How can a small protein grip a helical surface that mixes acidic, basic and oily side chains? It must pair charges without crowding like with like, and cover nonpolar patches without stranding polar groups away from water. The target here is a bacterial regulatory protein of the TetR family, from Hyphomicrobiales.

Target sequence: MLVEAATRCLARGGITALTTDNIRKEAKVSIGLVAHHFSGKDEILSEVYQVSLYDDVHSQILEASKSRADASSNPEQRLCALIEAQFSEKHFSRDNLHIWLSLWGEIDKNEALRSQHRQLWRAYREALQMDIAALAVERGLEVKSEQLAINFIALFDGLWLEWCLDPSALSREDAVEGCYSILESQLGSLSRTTPSPVQETIHNL

The starting minibinder, 80 residues long: MSLETFELKYRFRQAQFDLKKDYLAPGATPEERAQALADFKQEYKDVVAELKEVGASEKDLRDVKEDHDFAVKYVKMRYR

Computed backbone of the complex, before any changes:
């Protein structure tokens, strides 16, 4: 509740909008309740990161891409699922990028936030590189899977930013193509998917 | 990184999520919080032992230690 209100404040107006007064208005609670819950801005940012970004990304992107309980899981499907999750309406949006940019700007002066970000980035990169490596082995290809994972993540973030800055010069479809292209250039064709009822069921598992 | 190392690191990420859920659960007693933390610390020891057995790198061991130390600090800070 309070963390969700803080997240909406960040989405709307960035770090300068993140104040106890704005949070209380957004959550429709007393300012004393906000001050009781958070001891300062650093704690607000860490909690927003953990609850609104880390836990959501972990449960949706990383866990969905790793399906140990599903014996039919294969690396190509997991890679495509990771890409599609990045372009979900929730994740690939101006509001979400605005939240991320605000948090990235605070990493140098917030030890907890820096640790949370390092942990999440590492988890995401490792999941991606394992699926890249598995597909490369399956196809008999020699690929520097850690570097490709690093490059993919950097490319996605850059494309997301460019889309937000000028959607007339870089469409969402251009960004999707760029992300598939960087992987396909080293791994061969990927079976690109469109959302379906099966994907919605997998999301709820 | 080997598949075994990846899966052990993933298992420990799940343990961190479980710690946060159980330690910070509304209405958790001091005893329940102490038990959640004890379970987490035991899982850390088990994961580290298994990582060493499969030949995980010093970097992987360091990463898991950092994650452990942060998770403990985080739940105590949030609860205070």
């Amino acid at each position: 509740m309070l963390v969700e209100a803080a997240t909406r404040c960040l989405a709307r107006g960035g770090i300068t909008a993140l104040t106890t007064d704005n949070i209380r208005k957004e959550a429709k609670v007393s300012i004393g309740l906000v001050a009781h819950h958070f001891s300062g801005k650093d704690e607000i940012l860490s909690e927003v990161y953990q609850v609104s970004l880390y836990d959501d990304v972990h449960s949706q992107i990383l866990e969905a891409s790793k399906s140990r309980a599903d014996a039919s899981s294969n690396p190509e499907q997991r890679l495509c699922a990771l890409i599609e999750a990045q372009f979900s309406e929730k994740h690939f949006s101006r509001d979400n990028l605005h939240i991320w940019l605000s948090l990235w700007g605070e990493i140098d002066k917030n030890e907890a936030l820096r640790s949370q970000h390092r942990q999440l980035w590492r988890a995401y990169r490792e999941a991606l590189q394992m699926d890249i490596a598995a597909l490369a082995v399956e196809r008999g290809l020699e690929v520097k899977s850690e570097q490709l994972a690093i490059n993919f993540i950097a490319l996605f973030d850059g494309l997301w930013l460019e889309w937000c800055l000028d959607p007339s010069a870089l469409s969402r479809e251009d960004a999707v193509e760029g992300c598939y292209s960087i992987l396909e250039s080293q791994l061969g064709s990927l079976s690109r998917t469109t959302p379906s009822p099966v994907q919605e069921t997998i999301h709820n598992l | 990184m080997s598949l075994e190392t990846f899966e052990l690191k993933y298992r420990f990420r799940q343990a961190q999520f479980d710690l946060k859920k159980d330690y910070l659960a509304p209405g958790a007693t001091p005893e329940e919080r102490a038990q959640a933390l004890a379970d987490f610390k035991q899982e850390y020891k088990d994961v580290v032992a298994e990582l060493k057995e499969v030949g995980a790198s010093e970097k992987d061991l360091r990463d898991v230690k950092e994650d452990h130390d942060f998770a403990v600090k985080y739940v105590k800070m949030r609860y205070r």

All structures and binding changes described here are computational predictions, not experimental observations. Each step makes one mutation in the running best, initially the starting binder, which faces the target with helices 1 and 3.

## Step 1

Q: Binder Y10, in helix 1, grazes target H58, E63 and K66. What does Y to F at position 10 do?

A: Predicted binding is about the same, so Y10 stays. The new ring rests against target I61, L62 and S65, a nonpolar fit that brings no clear gain.

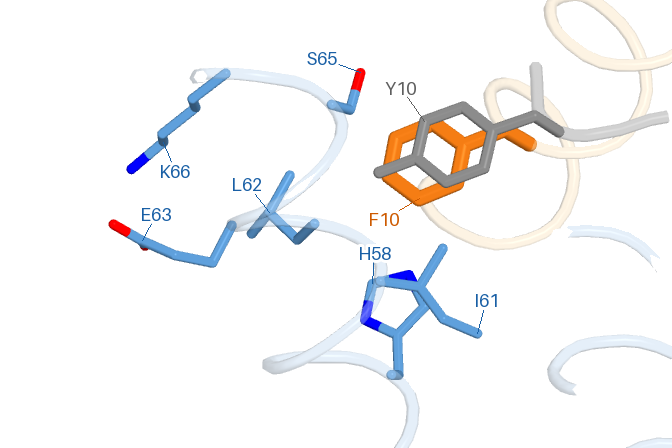
Y to F at position 10, with the old side chain gray, the new one orange, and target residues including I61, L62 and S65 blue. Dashes in these pictures mark polar contacts in a single prediction; only those that persist from model to model count as bonds in the text.

## Step 2

Q: Binder Q14, a turn along, lightly touches target H58. How does Q to Y at position 14 fare?

A: It leaves predicted binding essentially unchanged and is dropped. The tyrosine hydrogen-bonds to target E63, and binder F17 meets target Y54 and H58, but added contacts need not add strength.

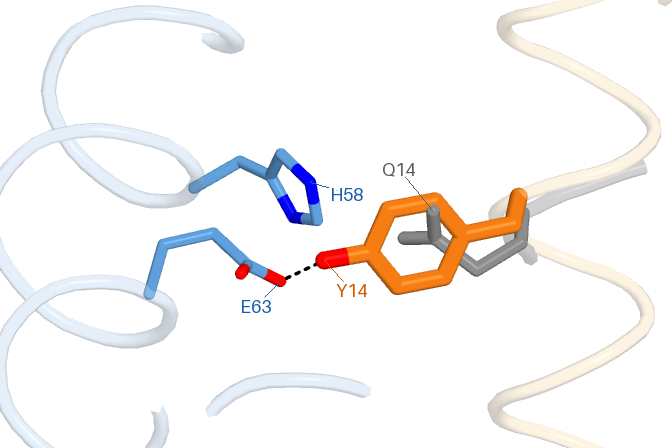
Q to Y at position 14, with target H58 and E63.

## Step 3

Q: Binder E7, in helix 1, forms a salt bridge with target R68. What follows from E to D at position 7?

A: Predicted binding holds steady, and E7 remains. The shorter acid scarcely reaches target R68, suggesting that the bridge contributes little.

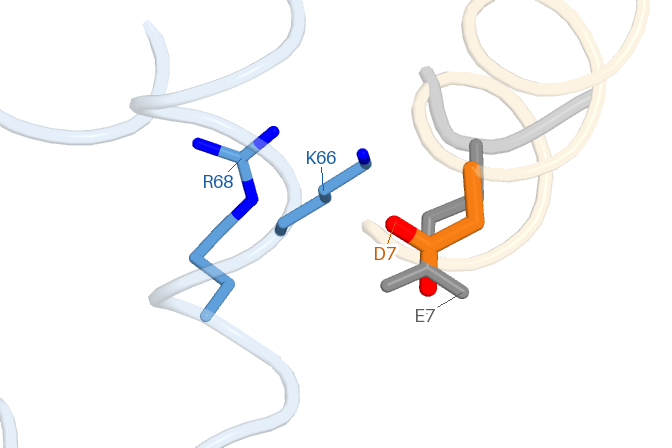
E to D at position 7, with target K66 and R68.

## Step 4

Q: Binder R78, late in helix 3, lies against target E47 in a salt bridge. What about R to P at position 78?

A: Predicted binding is similar, so R78 stays. Proline only brushes target E43, while binder R80 switches its bridge from target E43 to E47, perhaps compensating.

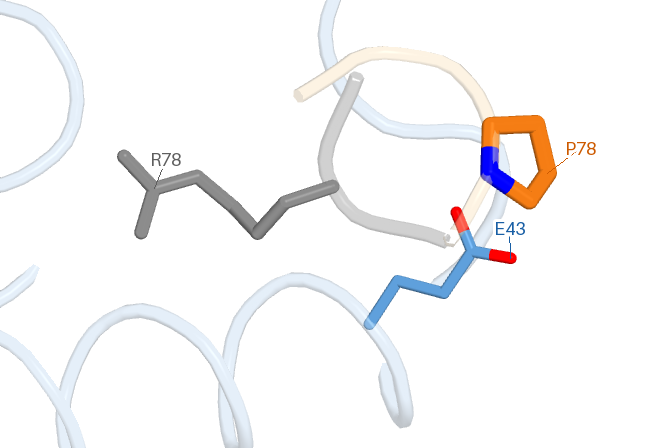
R to P at position 78, with target E43 and the old binder overlaid on the new pose.

## Step 5

Q: Binder E7 still pairs with target R68. What happens with E to Q at position 7?

A: There is no real change in predicted binding, and E7 is retained. The neutral amide has no lasting target contact, again implying a dispensable bridge.

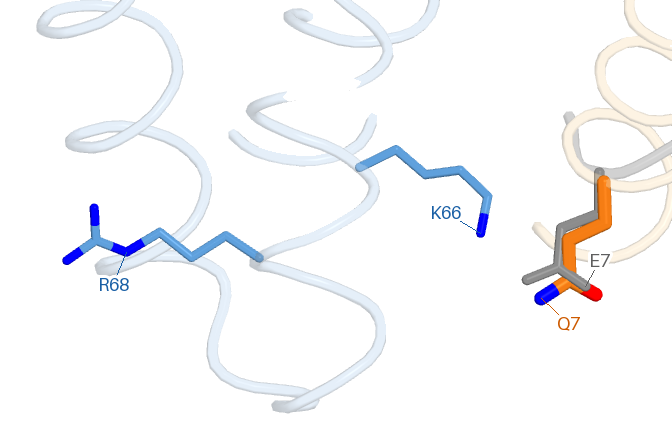
E to Q at position 7, with target K66 and R68.

## Step 6

Q: Binder D60, in helix 3, sits near another acid, target E126. What does D to K at position 60 do?

A: Predicted binding is weaker, so D60 stays. Lysine hardly reaches target E126, binder M1 loses target M130, and binder F17 gains target L62. These contacts do not clearly explain the loss.

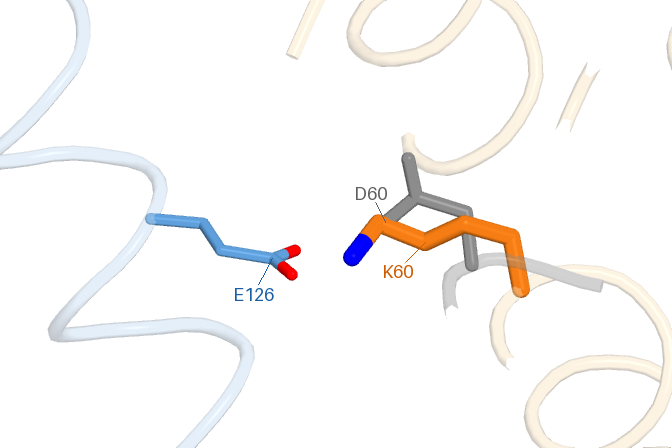
D to K at position 60, with target E126.

## Step 7

Q: Binder D67, in helix 3, touches target Q119 and bridges to target R122. How does D to E at position 67 fare?

A: Predicted binding is stronger, and E67 enters the running best. It keeps both partners, while binder E66 gains a hydrogen bond to target S115 and a salt bridge to target R122. The extra length may let both acids settle around that arginine.

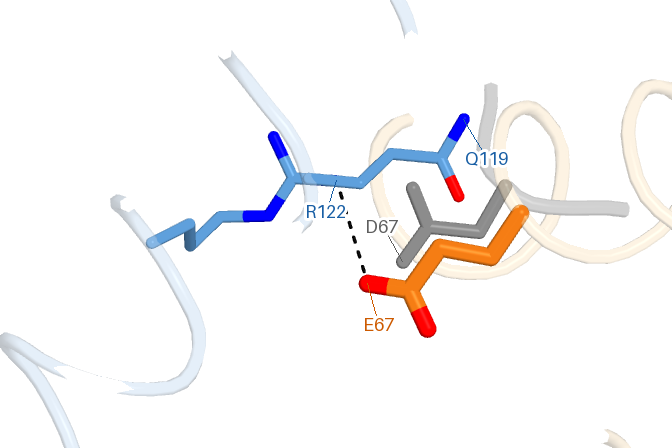
D to E at position 67, with target Q119 and R122.

## Step 8

Q: Binder S2, in the opening loop, skims target M130. What comes of S to N at position 2?

A: Predicted binding stays level, and S2 remains. Asparagine makes the same glancing contact, probably too peripheral to matter.

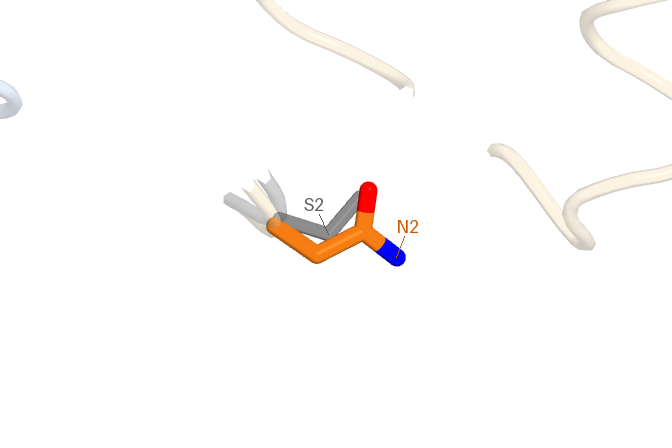
S to N at position 2, with no target residue close enough to draw.

## Step 9

Q: Binder F70, in helix 3, rests on target A112 and Q116. What does F to H at position 70 do?

A: Predicted binding is far weaker, so F70 stays. Histidine hydrogen-bonds to target Q50 and touches target Q116 and Q119, but leaves A112. Helix 1 also loses contacts with target H58 and L62. A smaller, polar ring apparently cannot replace the nonpolar cover of phenylalanine.

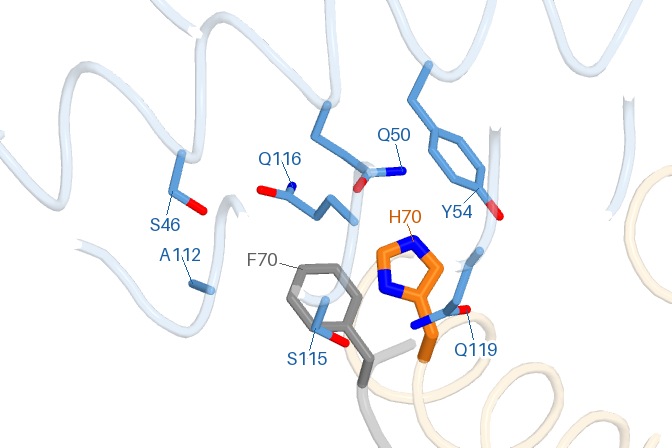
F to H at position 70, with target Q50, A112, Q116 and Q119.

## Step 10

Q: Binder R13, in helix 1, touches target H58 and A123, makes a backbone hydrogen bond with that histidine, and bridges to target E126 near R122. What about R to M at position 13?

A: The mutation gives weaker predicted binding and is discarded. Methionine lies against target H58, I61 and L62, which probably fails to repay the lost salt bridge and hydrogen bond.

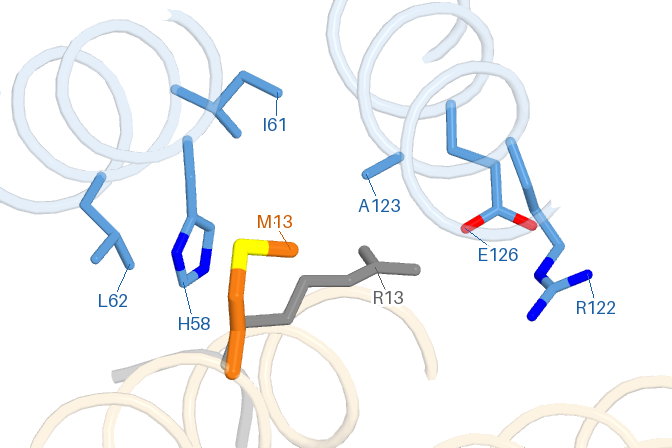
R to M at position 13, with target H58, I61, L62 and E126.

## Step 11

Q: Binder E66, in helix 3, hydrogen-bonds to target S115 and pairs with target R118 and R122. What follows from E to R at position 66?

A: Predicted binding becomes much weaker, and E66 stays. Arginine finds no stable partner. The likely cost is replacing those polar bonds with a positive charge beside two target arginines.

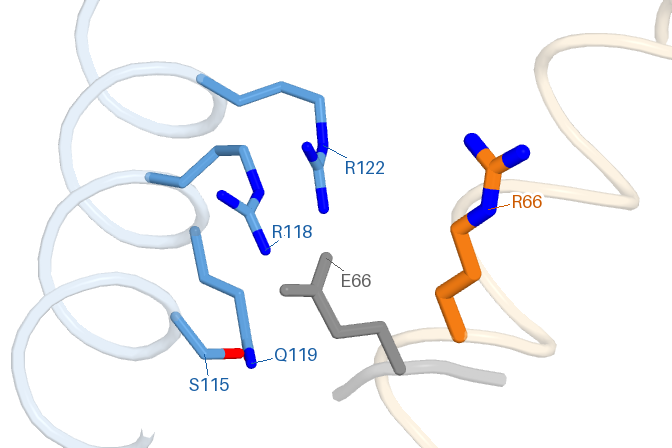
E to R at position 66, with target S115, R118 and R122.

## Step 12

Q: Binder M77, late in helix 3, leans on target E43. How does M to R at position 77 fare?

A: With predicted binding about equal, M77 remains. Arginine only grazes target E43, so the opposite charges seem to gain little from each other.

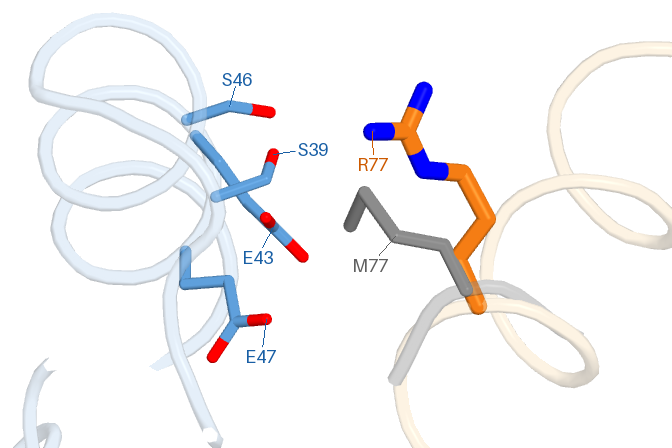
M to R at position 77, with target S39, E43, S46 and E47.

## Step 13

Q: Binder E66 still engages target S115, R118 and R122. What does E to W at position 66 do?

A: Far weaker predicted binding results, and the mutation is dropped. Tryptophan hydrogen-bonds to target S115 and covers target Q116 and Q119, but the salt bridges vanish and the binder shifts. Both replacements at this position point to the negative charge as important.

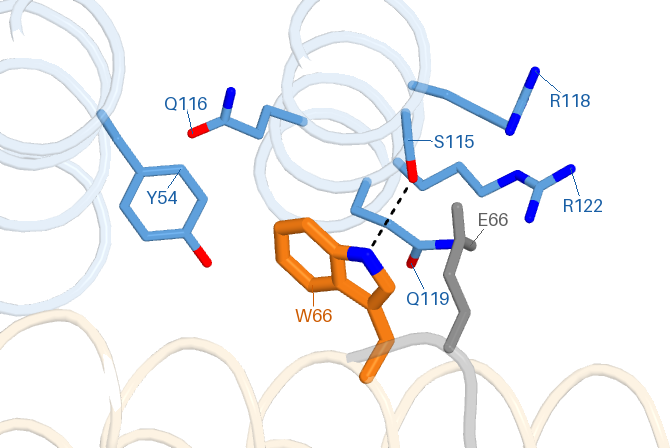
E to W at position 66, with target S115, Q116, R118, Q119 and R122.

## Step 14

Q: Binder F6, in helix 1, nestles among target R68, E126, A127 and M130. What happens with F to N at position 6?

A: Predicted binding is weaker, so F6 stays. Asparagine keeps only target M130, and binder Y10 trades target L62 for I61 and A127. A small amide probably fills this partly oily patch poorly.

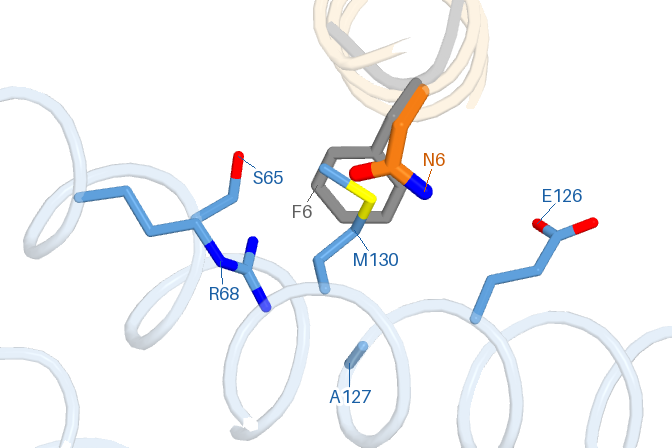
F to N at position 6, with target R68, E126, A127 and M130.

## Step 15

Q: Binder Y10 now rests against target L62 and S65. What comes of Y to M at position 10?

A: Predicted binding is stronger, and M10 joins E67 in the running best. Methionine keeps those contacts and adds target I61. Phenylalanine reaches the same residues without benefit in step 1, so flexibility may matter, although that binder also differs at position 67.

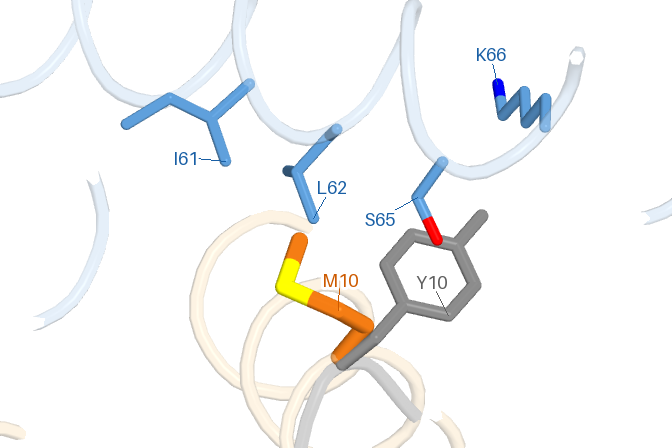
Y to M at position 10, with target I61, L62, S65 and K66.

## Step 16

Q: Binder R78 still forms its salt bridge with target E47. What about R to Y at position 78?

A: Little changes in predicted binding, and R78 remains. Tyrosine lies against target E47 and hydrogen-bonds to it. Together with the proline result, this suggests a tolerant position.

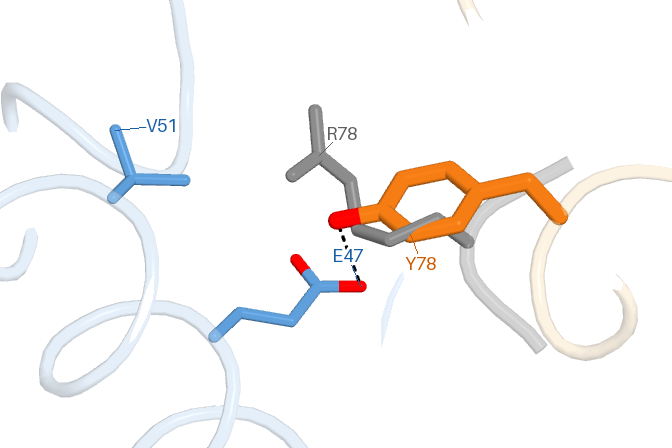
R to Y at position 78, with target E47 and V51.

## Step 17

Q: Binder A34, in helix 2, makes no lasting target contact. What does A to D at position 34 do?

A: Predicted binding is much the same, so A34 stays. Aspartate also finds no partner, presumably being too far from the interface.

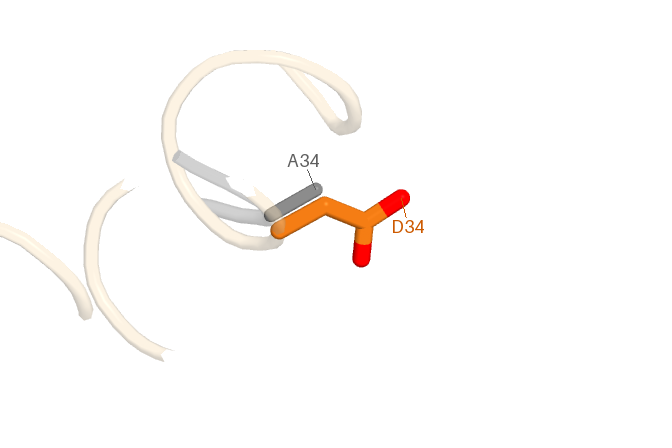
A to D at position 34, with no target residue close enough to draw.

## Step 18

Q: Binder F17, in helix 1, touches target L62. How does F to P at position 17 fare?

A: It gives stronger predicted binding and enters the running best. Proline still touches target L62. Binder Q16 now hydrogen-bonds to target Y54 and replaces binder R13 against target H58, while binder K20 meets target Q50. Proline often disrupts helices, but here a local adjustment may bring its neighbours into reach.

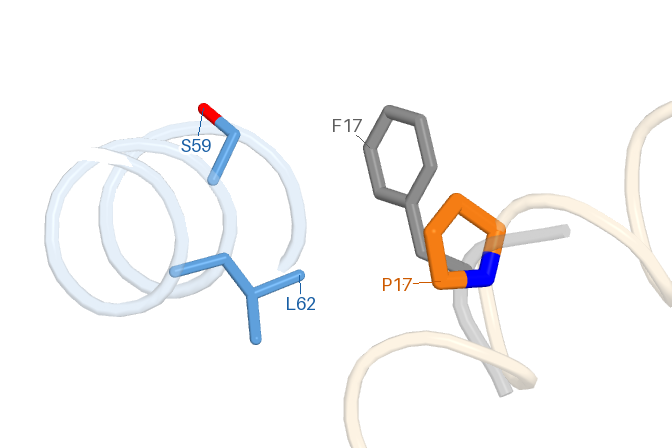
F to P at position 17, with target S59 and L62.

## What the predictions favor

The overall best combines D to E at position 67, Y to M at position 10 and F to P at position 17. Its predicted binding is far stronger than that of the start, and its interface is modelled with confidence.

Final sequence: MSLETFELKMRFRQAQPDLKKDYLAPGATPEERAQALADFKQEYKDVVAELKEVGASEKDLRDVKEEHDFAVKYVKMRYR

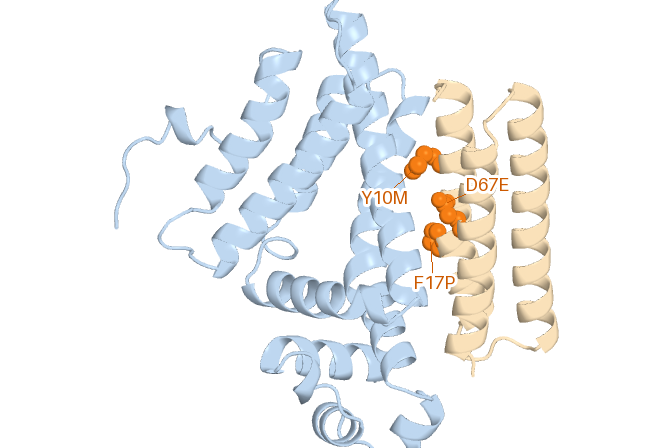
The final complex, with the target pale blue, the binder pale orange and the side chains that differ from the start as orange spheres.

On binder helix 3, the predictions favor glutamates at positions 66 and 67, facing the target's basic patch of R118 and R122, and a nonpolar ring at position 70 over target A112 and Q116. On helix 1, they favor a large hydrophobe at position 6 beside target A127 and M130, flexible methionine at 10 against target I61 and L62, and arginine at 13 to pair with target E126. Proline is favored at 17, though that may be specific to this backbone.

Binder positions 2, 7, 14, 34, 77 and 78 tolerate the mutations tried. The predictions argue most strongly against removing the acid at 66 or putting histidine at 70. They also disfavor a small polar residue at 6, methionine at 13 and lysine at 60, even though that lysine removes an apparent charge repulsion.